Designing a minibinder against a PqqD family protein

The target is a PqqD family protein from Bacteroidota, possibly a single domain of it: MNLKWQINPEVLSSKIDEEAILMSFEAESYFGLDPVGSRIWELLSKTPVTADELVVHLMEEYEVNEATCREDVQRFIDDMLAKKLIQQVPVSA

The starting minibinder: SLLEAAREYLHEFAEEYEDVFARLFRYLRAGDEEAEEIFRKFIKGIRKILRAAKNGEFEDPEEVEEAVEEVFEALEEAIEELEEEEEQ

Predicted starting complex, target first:
Amino acid sequence: MNLKWQINPEVLSSKIDEEAILMSFEAESYFGLDPVGSRIWELLSKTPVTADELVVHLMEEYEVNEATCREDVQRFIDDMLAKKLIQQVPVSA
Amino acid sequence: SLLEAAREYLHEFAEEYEDVFARLFRYLRAGDEEAEEIFRKFIKGIRKILRAAKNGEFEDPEEVEEAVEEVFEALEEAIEELEEEEEQ
């Protein structure tokens, strides 16, 4: 079962050069993303995606091995979820 | 829906106002208390708009756009005022 992730629609983002700032209206907080994190956010913003799909996209753009990329992607997902900046797509019946 | 329209306008204005957010973020990184208050006022203004759109309190998308625009304009004015105070 491949979990799909999407941005939290209540989060506003603004791109600053290659980085980004995320603003959570619910948490009344802001968070910074470095260039790689900003790119992942862009991918999530287009359509719900799985961790595997993120790894594929990132490996096409960056010179990184799969194991390292997957670890970084999973860490990103865990961090964003903990901050309620992304959410799991509901499973349809 | 008007909630979806509000979210779309927010993203459009956020792109238009990228410079304003970059300026605000510099003060936020420095721990500026006035900048924190400016940020909170902006966030609360947007939350009110999203709530109103969800509750059907707007008649059409143009009313939503105007409300969103007013919040972004207020943010820009607040940042300009903050920057003027710094120069003194």

All structures and binding outcomes here are computer predictions, not measurements.

Variant 1. Binder leucine 28 in helix 1 goes to methionine, and arginine 47 in helix 2 to tryptophan. The predicted stability of the complex is about the same as for the starting design, which remains the incumbent. Neither sequence can be placed on the target with confidence, so there are no reliable contacts to compare.

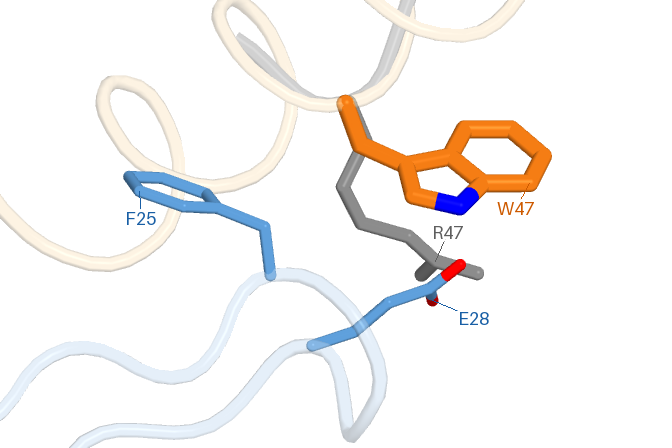
Arginine 47 to tryptophan near target Phe25 and Glu28, with the old binder overlaid on the new pose and, as in every close-up, the old side chain gray, the new one orange and target residues blue. Each close-up shows one of several predicted models, with close polar atoms joined by dashes; a bond that most other predictions lack is treated as absent in the text.

Variant 2. Phenylalanine 21 in binder helix 1 becomes histidine, and isoleucine 46 in helix 2 becomes valine. This is predicted to destabilize the complex, and the incumbent stays. Both mutations reduce hydrophobic surface, but with the docking still uncertain, no contact explains the result.

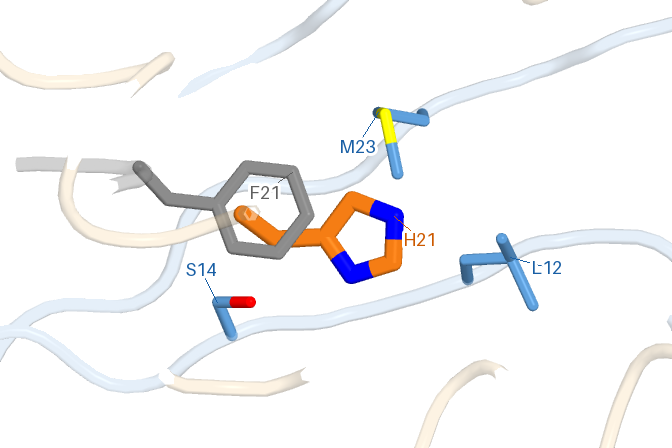
Phenylalanine 21 to histidine, with target Leu12, Ser14 and Met23.

Variant 3. Two mutations fall in binder helix 2, glutamate 36 to arginine and arginine 47 to tyrosine. The pair is predicted to destabilize the complex and is dropped. One reverses a charge and the other removes one, though without a dependable pose neither can be tied to the target.

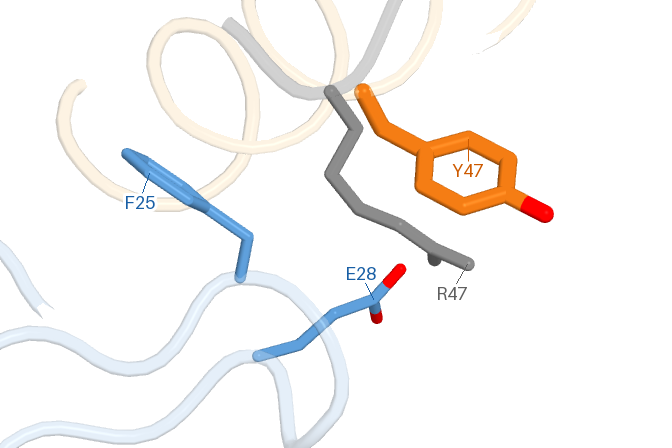
Arginine 47 to tyrosine, with target Phe25 and Glu28.

Variant 4. The binder takes leucine 28 to isoleucine in helix 1, isoleucine 46 to glutamate and arginine 47 to valine in helix 2, and phenylalanine 72 to arginine in helix 3. The predicted effect is destabilizing, so none is kept. Putting charges in place of hydrophobic residues could disturb the binder's own fold, but the binding mode is unresolved and the cause unknown.

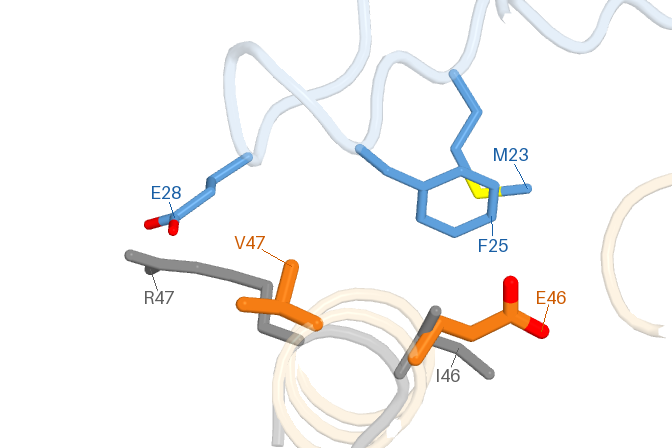
Arginine 47 to valine and isoleucine 46 to glutamate, with target Met23, Phe25 and Glu28 and the old binder overlaid on the new pose.

Variant 5. Leucine 10 in binder helix 1 changes to phenylalanine, and phenylalanine 39 in helix 2 to leucine. Predicted stability is essentially unchanged, and the incumbent stands. Both positions stay hydrophobic, and the binder still finds no definite place on the target.

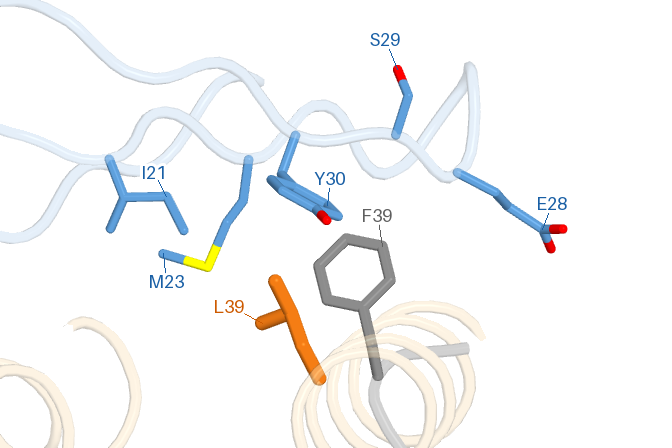
Phenylalanine 39 to leucine, with target Ile21, Met23, Glu28, Ser29 and Tyr30.

Variant 6. In binder helix 1, glutamate 18 goes to methionine and phenylalanine 25 to asparagine. These mutations are predicted to destabilize the complex and are set aside. Asparagine is small and polar beside the ring it replaces, and a poor helix former, but the pose is too uncertain to support an explanation.

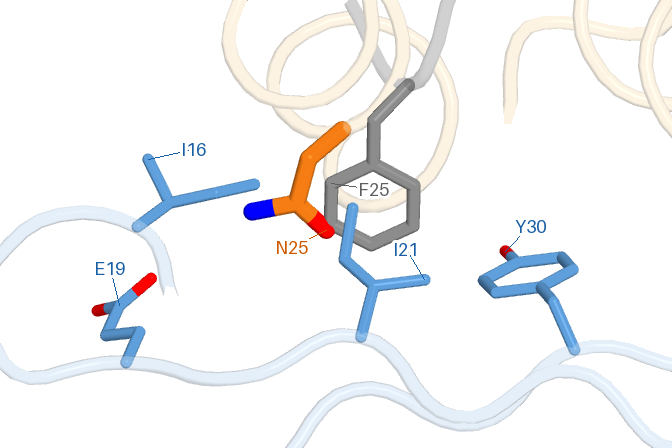
Binder phenylalanine 25 to asparagine, with target Ile16, Glu19, Ile21 and Tyr30.

Variant 7. Arginine 7 in binder helix 1 becomes lysine, and lysine 44 in helix 2 becomes arginine. The exchange is predicted to stabilize the complex, and this variant becomes the incumbent. The binder now adopts a well-defined pose, in which its Lys7 forms a salt bridge with Glu10 in a target loop, while its Arg44 makes no lasting contact. Both mutations preserve charge, so the contacts do not readily explain the gain.

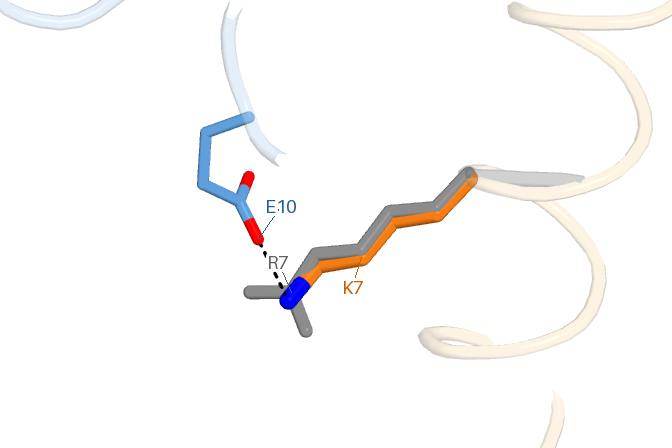
Arginine 7 to lysine, with target Glu10 and the old binder overlaid on the new pose.

Variant 8. Alanine 22 in binder helix 1 goes to valine, and arginine 40 in helix 2 to histidine. Together they are predicted to destabilize the complex, so the incumbent is retained. In the incumbent, Ala22 rests against Ile16 on a target strand and Arg40 hydrogen bonds to the backbone of target Glu28. The variant loses the defined pose altogether. Branched valine may crowd Ile16, or histidine may be too short to reach the backbone.

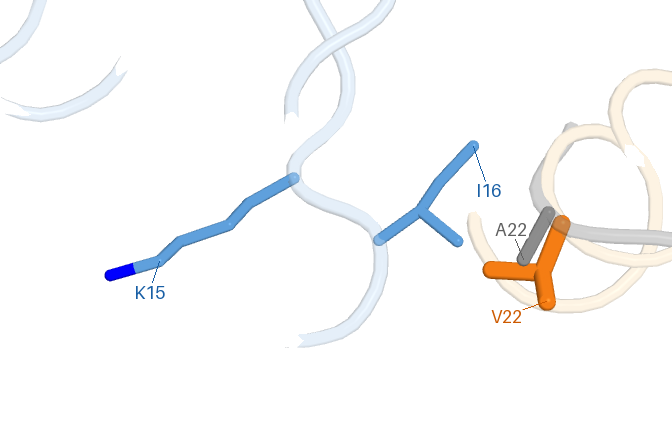
Alanine 22 to valine, with target Lys15 and Ile16.

Variant 9. The binder mutations are tyrosine 27 to alanine in helix 1, phenylalanine 39 to methionine and phenylalanine 42 to tryptophan in helix 2, and valine 71 to alanine in helix 3. The set is predicted to stabilize the complex greatly, and all four pass into the new incumbent. Where Phe42 had no consistent contact, the larger Trp42 reaches target Met23 and Phe25. Met39 keeps the contacts of Phe39 with target Met23 and Tyr30 but lets go of Ser29. Positions 27 and 71 stay off the interface. Other contacts rearrange: target Tyr30 loses binder Phe25 and Glu36 and gains binder Ile43, while binder Arg47 now lies against target Glu26 and hydrogen bonds to its backbone. Fuller burial of the target's hydrophobic surface is a plausible reason, though no single mutation can take the credit.

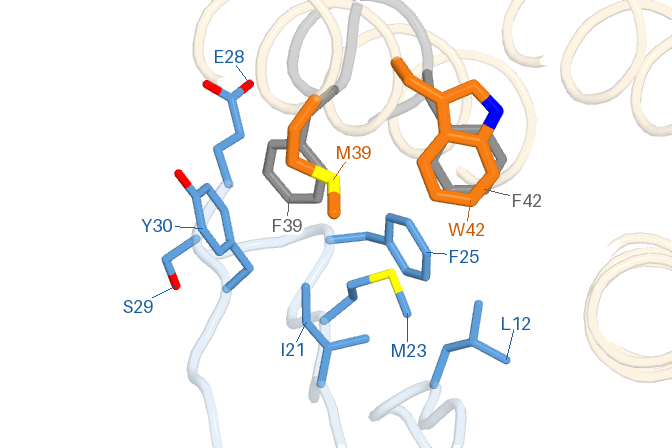
Phenylalanine 39 to methionine and phenylalanine 42 to tryptophan, with target residues including Met23, Phe25, Ser29 and Tyr30.

Variant 10. Phenylalanine 25 in binder helix 1 changes to leucine, and arginine 47 in helix 2 to tyrosine. This is predicted to destabilize the complex strongly, and the incumbent holds. The binder's phenylalanine spanned target Ile16 and Ile21, whereas leucine reaches only Ile16. Tyr47 still lies against target Phe25 and Glu26, but it lacks the arginine's salt bridges to Glu26 and Glu28 and its backbone hydrogen bond. The salt bridge from binder Arg51 to target Glu26 also disappears. Lost packing and lost charge pairing may both contribute.

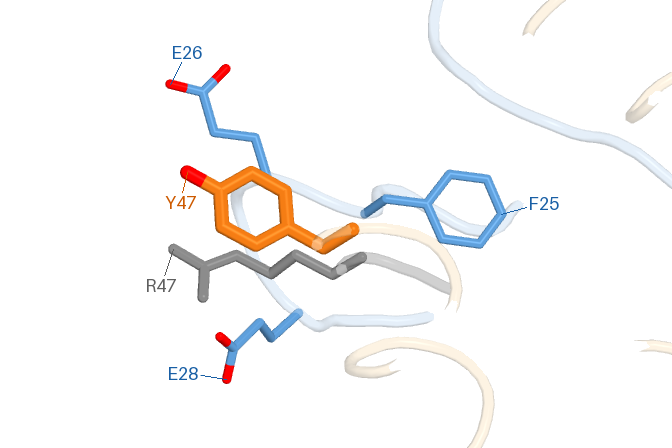
Arginine 47 to tyrosine, with target Phe25, Glu26 and Glu28.

Variant 11. Leucine 10 in binder helix 1 goes to phenylalanine, and leucine 50 in helix 2 to valine. A large destabilization is predicted, and both are discarded. The two leucines contacted target Phe25, with Leu10 also meeting target Leu12, and the variant no longer docks in a defined way. This patch may need a close fit, with phenylalanine too bulky or valine too short. Phe10 also appeared in the neutral variant 5, but there was then no defined interface to lose.

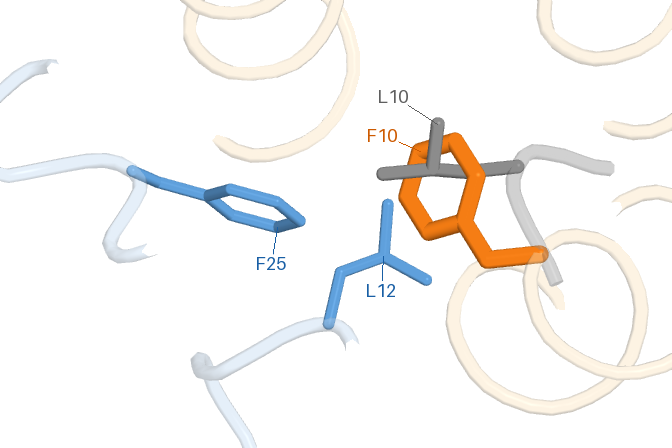
Leucine 10 to phenylalanine, with target Leu12 and Phe25.

Variant 12. Histidine 11 in binder helix 1 becomes valine, and arginine 47 in helix 2 becomes asparagine. The two are predicted to destabilize the complex and are not carried forward. His11 lay against target Leu12, which valine only grazes. Asn47 touches target Phe25 and hydrogen bonds to its backbone, but the salt bridges to target Glu26 and Glu28 are gone, as is the one from binder Arg51. New contacts from binder Glu36 to target Tyr30 and from binder Ile43 to target Ser29 apparently do not compensate. As in variant 10, a neutral residue at position 47 leaves the glutamates without their basic partner.

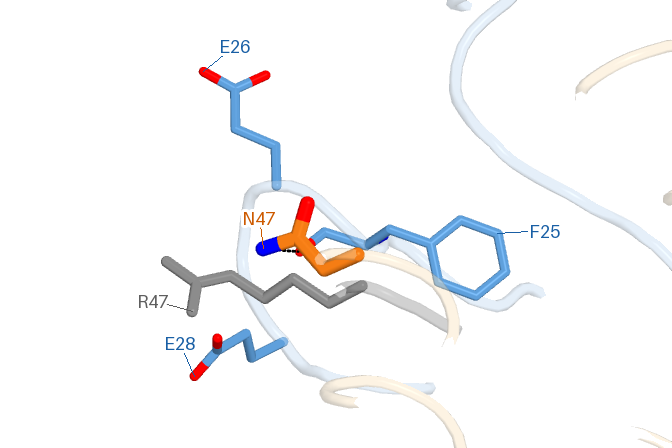
Arginine 47 to asparagine, with target Phe25, Glu26 and Glu28.

Variant 13. In binder helix 1, phenylalanine 25 goes to tyrosine and leucine 28 to isoleucine. The pair is predicted to stabilize the complex, making this the incumbent. Tyr25 keeps the ring's contacts with target Ile16 and Ile21, extends to Glu19 and Gly32, and hydrogen bonds to Glu19. Ile28 touches target Tyr30 as leucine did, and binder Ile43 gains a contact with target Met23. Tyrosine seems suited to a hydrophobic strand surface with an acid at its edge, although its effect is not separated from that of Ile28.

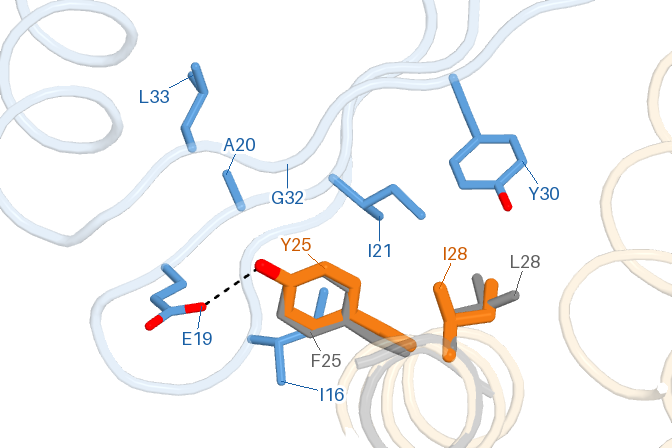
Binder phenylalanine 25 to tyrosine and leucine 28 to isoleucine, with target residues including Ile16, Glu19, Ile21, Tyr30 and Gly32.

Variant 14. Tyrosine 25 in binder helix 1 changes to leucine, and methionine 39 in helix 2 returns to phenylalanine. The prediction is a sharply destabilized complex, so the incumbent stays. Leu25 retains only target Ile16, giving up Ile21, Gly32 and the hydrogen bond to Glu19. Phe39 adds target Ile21 to its contacts with Met23 and Tyr30, and binder Glu36 hydrogen bonds to Tyr30, while binder Ile43 loses Met23. Covering Ile21 from helix 2 does not appear to make up for the missing tyrosine.

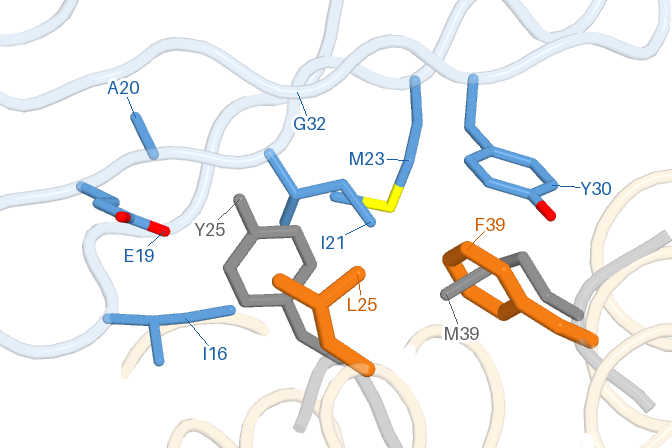
Tyrosine 25 to leucine and methionine 39 to phenylalanine, with target residues including Ile16, Glu19, Ile21, Met23 and Tyr30.

Variant 15. Tyrosine 25 to leucine in binder helix 1 is paired with lysine 54 to arginine in helix 2. This combination is predicted to destabilize the complex strongly and is dropped. Leu25 again holds only target Ile16, and binder Met39 and Ile43 both lose target Met23. Arg54 merely brushes target Glu26, where the lysine had no regular contact. Leu25 has now accompanied a large predicted loss with three different partner mutations, which suggests that this site needs the reach of an aromatic ring.

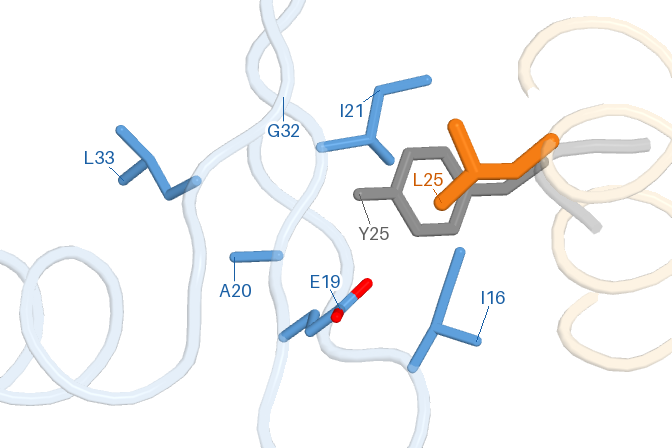
Tyrosine 25 to leucine, with target residues including Ile16, Glu19, Ile21 and Gly32.

Variant 16. Binder helix 1 takes phenylalanine 21 to tryptophan, isoleucine 28 to leucine and arginine 29 to asparagine, and helix 2 takes leucine 50 to methionine. The set is predicted to destabilize the complex heavily, and the incumbent is kept. The hydrophobic replacements keep their target partners: Ser14 and Met23 for Trp21, Tyr30 for Leu28, and Phe25 for Met50. Asn29, however, scarcely reaches target Glu19, with which the arginine formed a salt bridge. Also lost are the salt bridge from binder Arg26 to target Asp17 and the contacts of binder Ala22 with target Ile16 and binder Ile43 with target Met23. The missing charge, or the bulkier Trp21, may loosen helix 1.

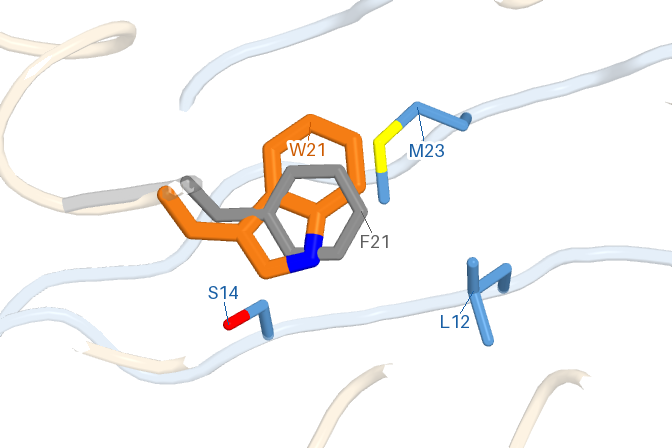
Phenylalanine 21 to tryptophan, with target Leu12, Ser14 and Met23.

Variant 17. Lysine 7 in binder helix 1 goes to glutamate, and glutamate 36 in helix 2 to aspartate. Predicted stability hardly moves, and the incumbent remains. The charge reversal removes the salt bridge to target Glu10, while Asp36 hydrogen bonds to target Tyr30, which the glutamate only skimmed. Either the effects cancel or neither matters much, so the Lys7 salt bridge appears dispensable here.

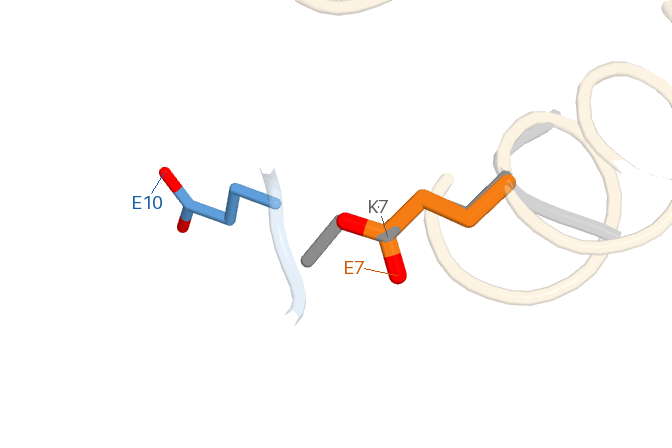
Lysine 7 to glutamate, with target Glu10.

Variant 18. In binder helix 2, isoleucine 43 becomes threonine and lysine 54 becomes arginine. This is predicted to destabilize the complex, and neither mutation is kept. Ile43 touched target Met23, Phe25, Glu28 and Tyr30, but the smaller, polar threonine keeps only Phe25 and Glu28. Binder Arg51 also loses its salt bridge to target Glu26. Position 54 makes no persistent contact with either side chain, so thinner hydrophobic packing at 43 is the likelier cause.

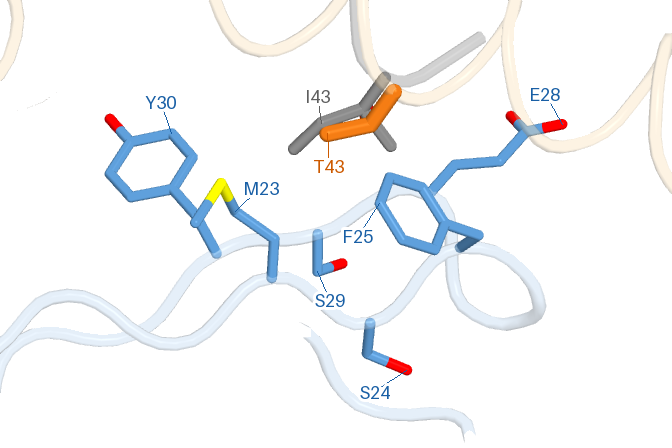
Isoleucine 43 to threonine, with target residues including Met23, Phe25, Glu28 and Tyr30.

The best design overall is variant 13, which also carries the mutations of variants 7 and 9. It has a confidently modelled interface and is predicted to form a far more stable complex than the starting design: SLLEAAKEYLHEFAEEYEDVFARLYRAIRAGDEEAEEIMRKWIRGIRKILRAAKNGEFEDPEEVEEAVEEAFEALEEAIEELEEEEEQ

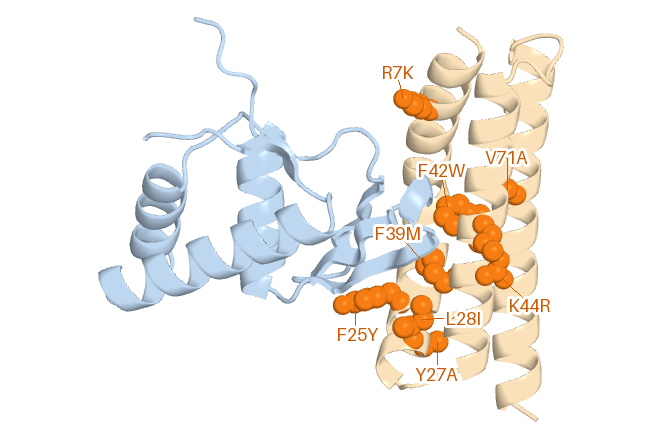
The final complex, with the target pale blue, the binder pale orange and the side chains that differ from the start as orange spheres.

For this target, the predictions favor two helices that cover a hydrophobic strand surface and the helical residue Phe25, with basic side chains meeting the surrounding acids. Most of the evidence comes from combined mutations, so preferences at single positions are inferences.

On binder helix 1, the clearest preference is an aromatic ring at position 25, with tyrosine covering target Ile16 and Ile21 and hydrogen bonding to Glu19. Around it, the favored design keeps a small Ala22 against target Ile16, Phe21 against Ser14 and Met23, Ile28 against Tyr30, and Leu10, His11 and Ala14 against Leu12. On helix 2, it uses hydrophobic Met39 and Ile43 for target Met23 and Tyr30, and gathers Trp42, Ile43, Ile46 and Leu50 around target Phe25. Long, positive side chains suit the rim: binder Arg47 pairs with target Glu26 and Glu28 and bonds to the nearby backbone, Arg51 pairs with Glu26, Arg26 with Asp17, and Arg29 with Glu19.

The predictions disfavor leucine at binder position 25, neutral residues at 47 once the binder is docked, and a small polar residue at 43. More tentatively, they argue against removing the charge at 29, adding bulk at 10, 21 or 22, and shortening Leu50. The salt bridge to target Glu10 appears optional.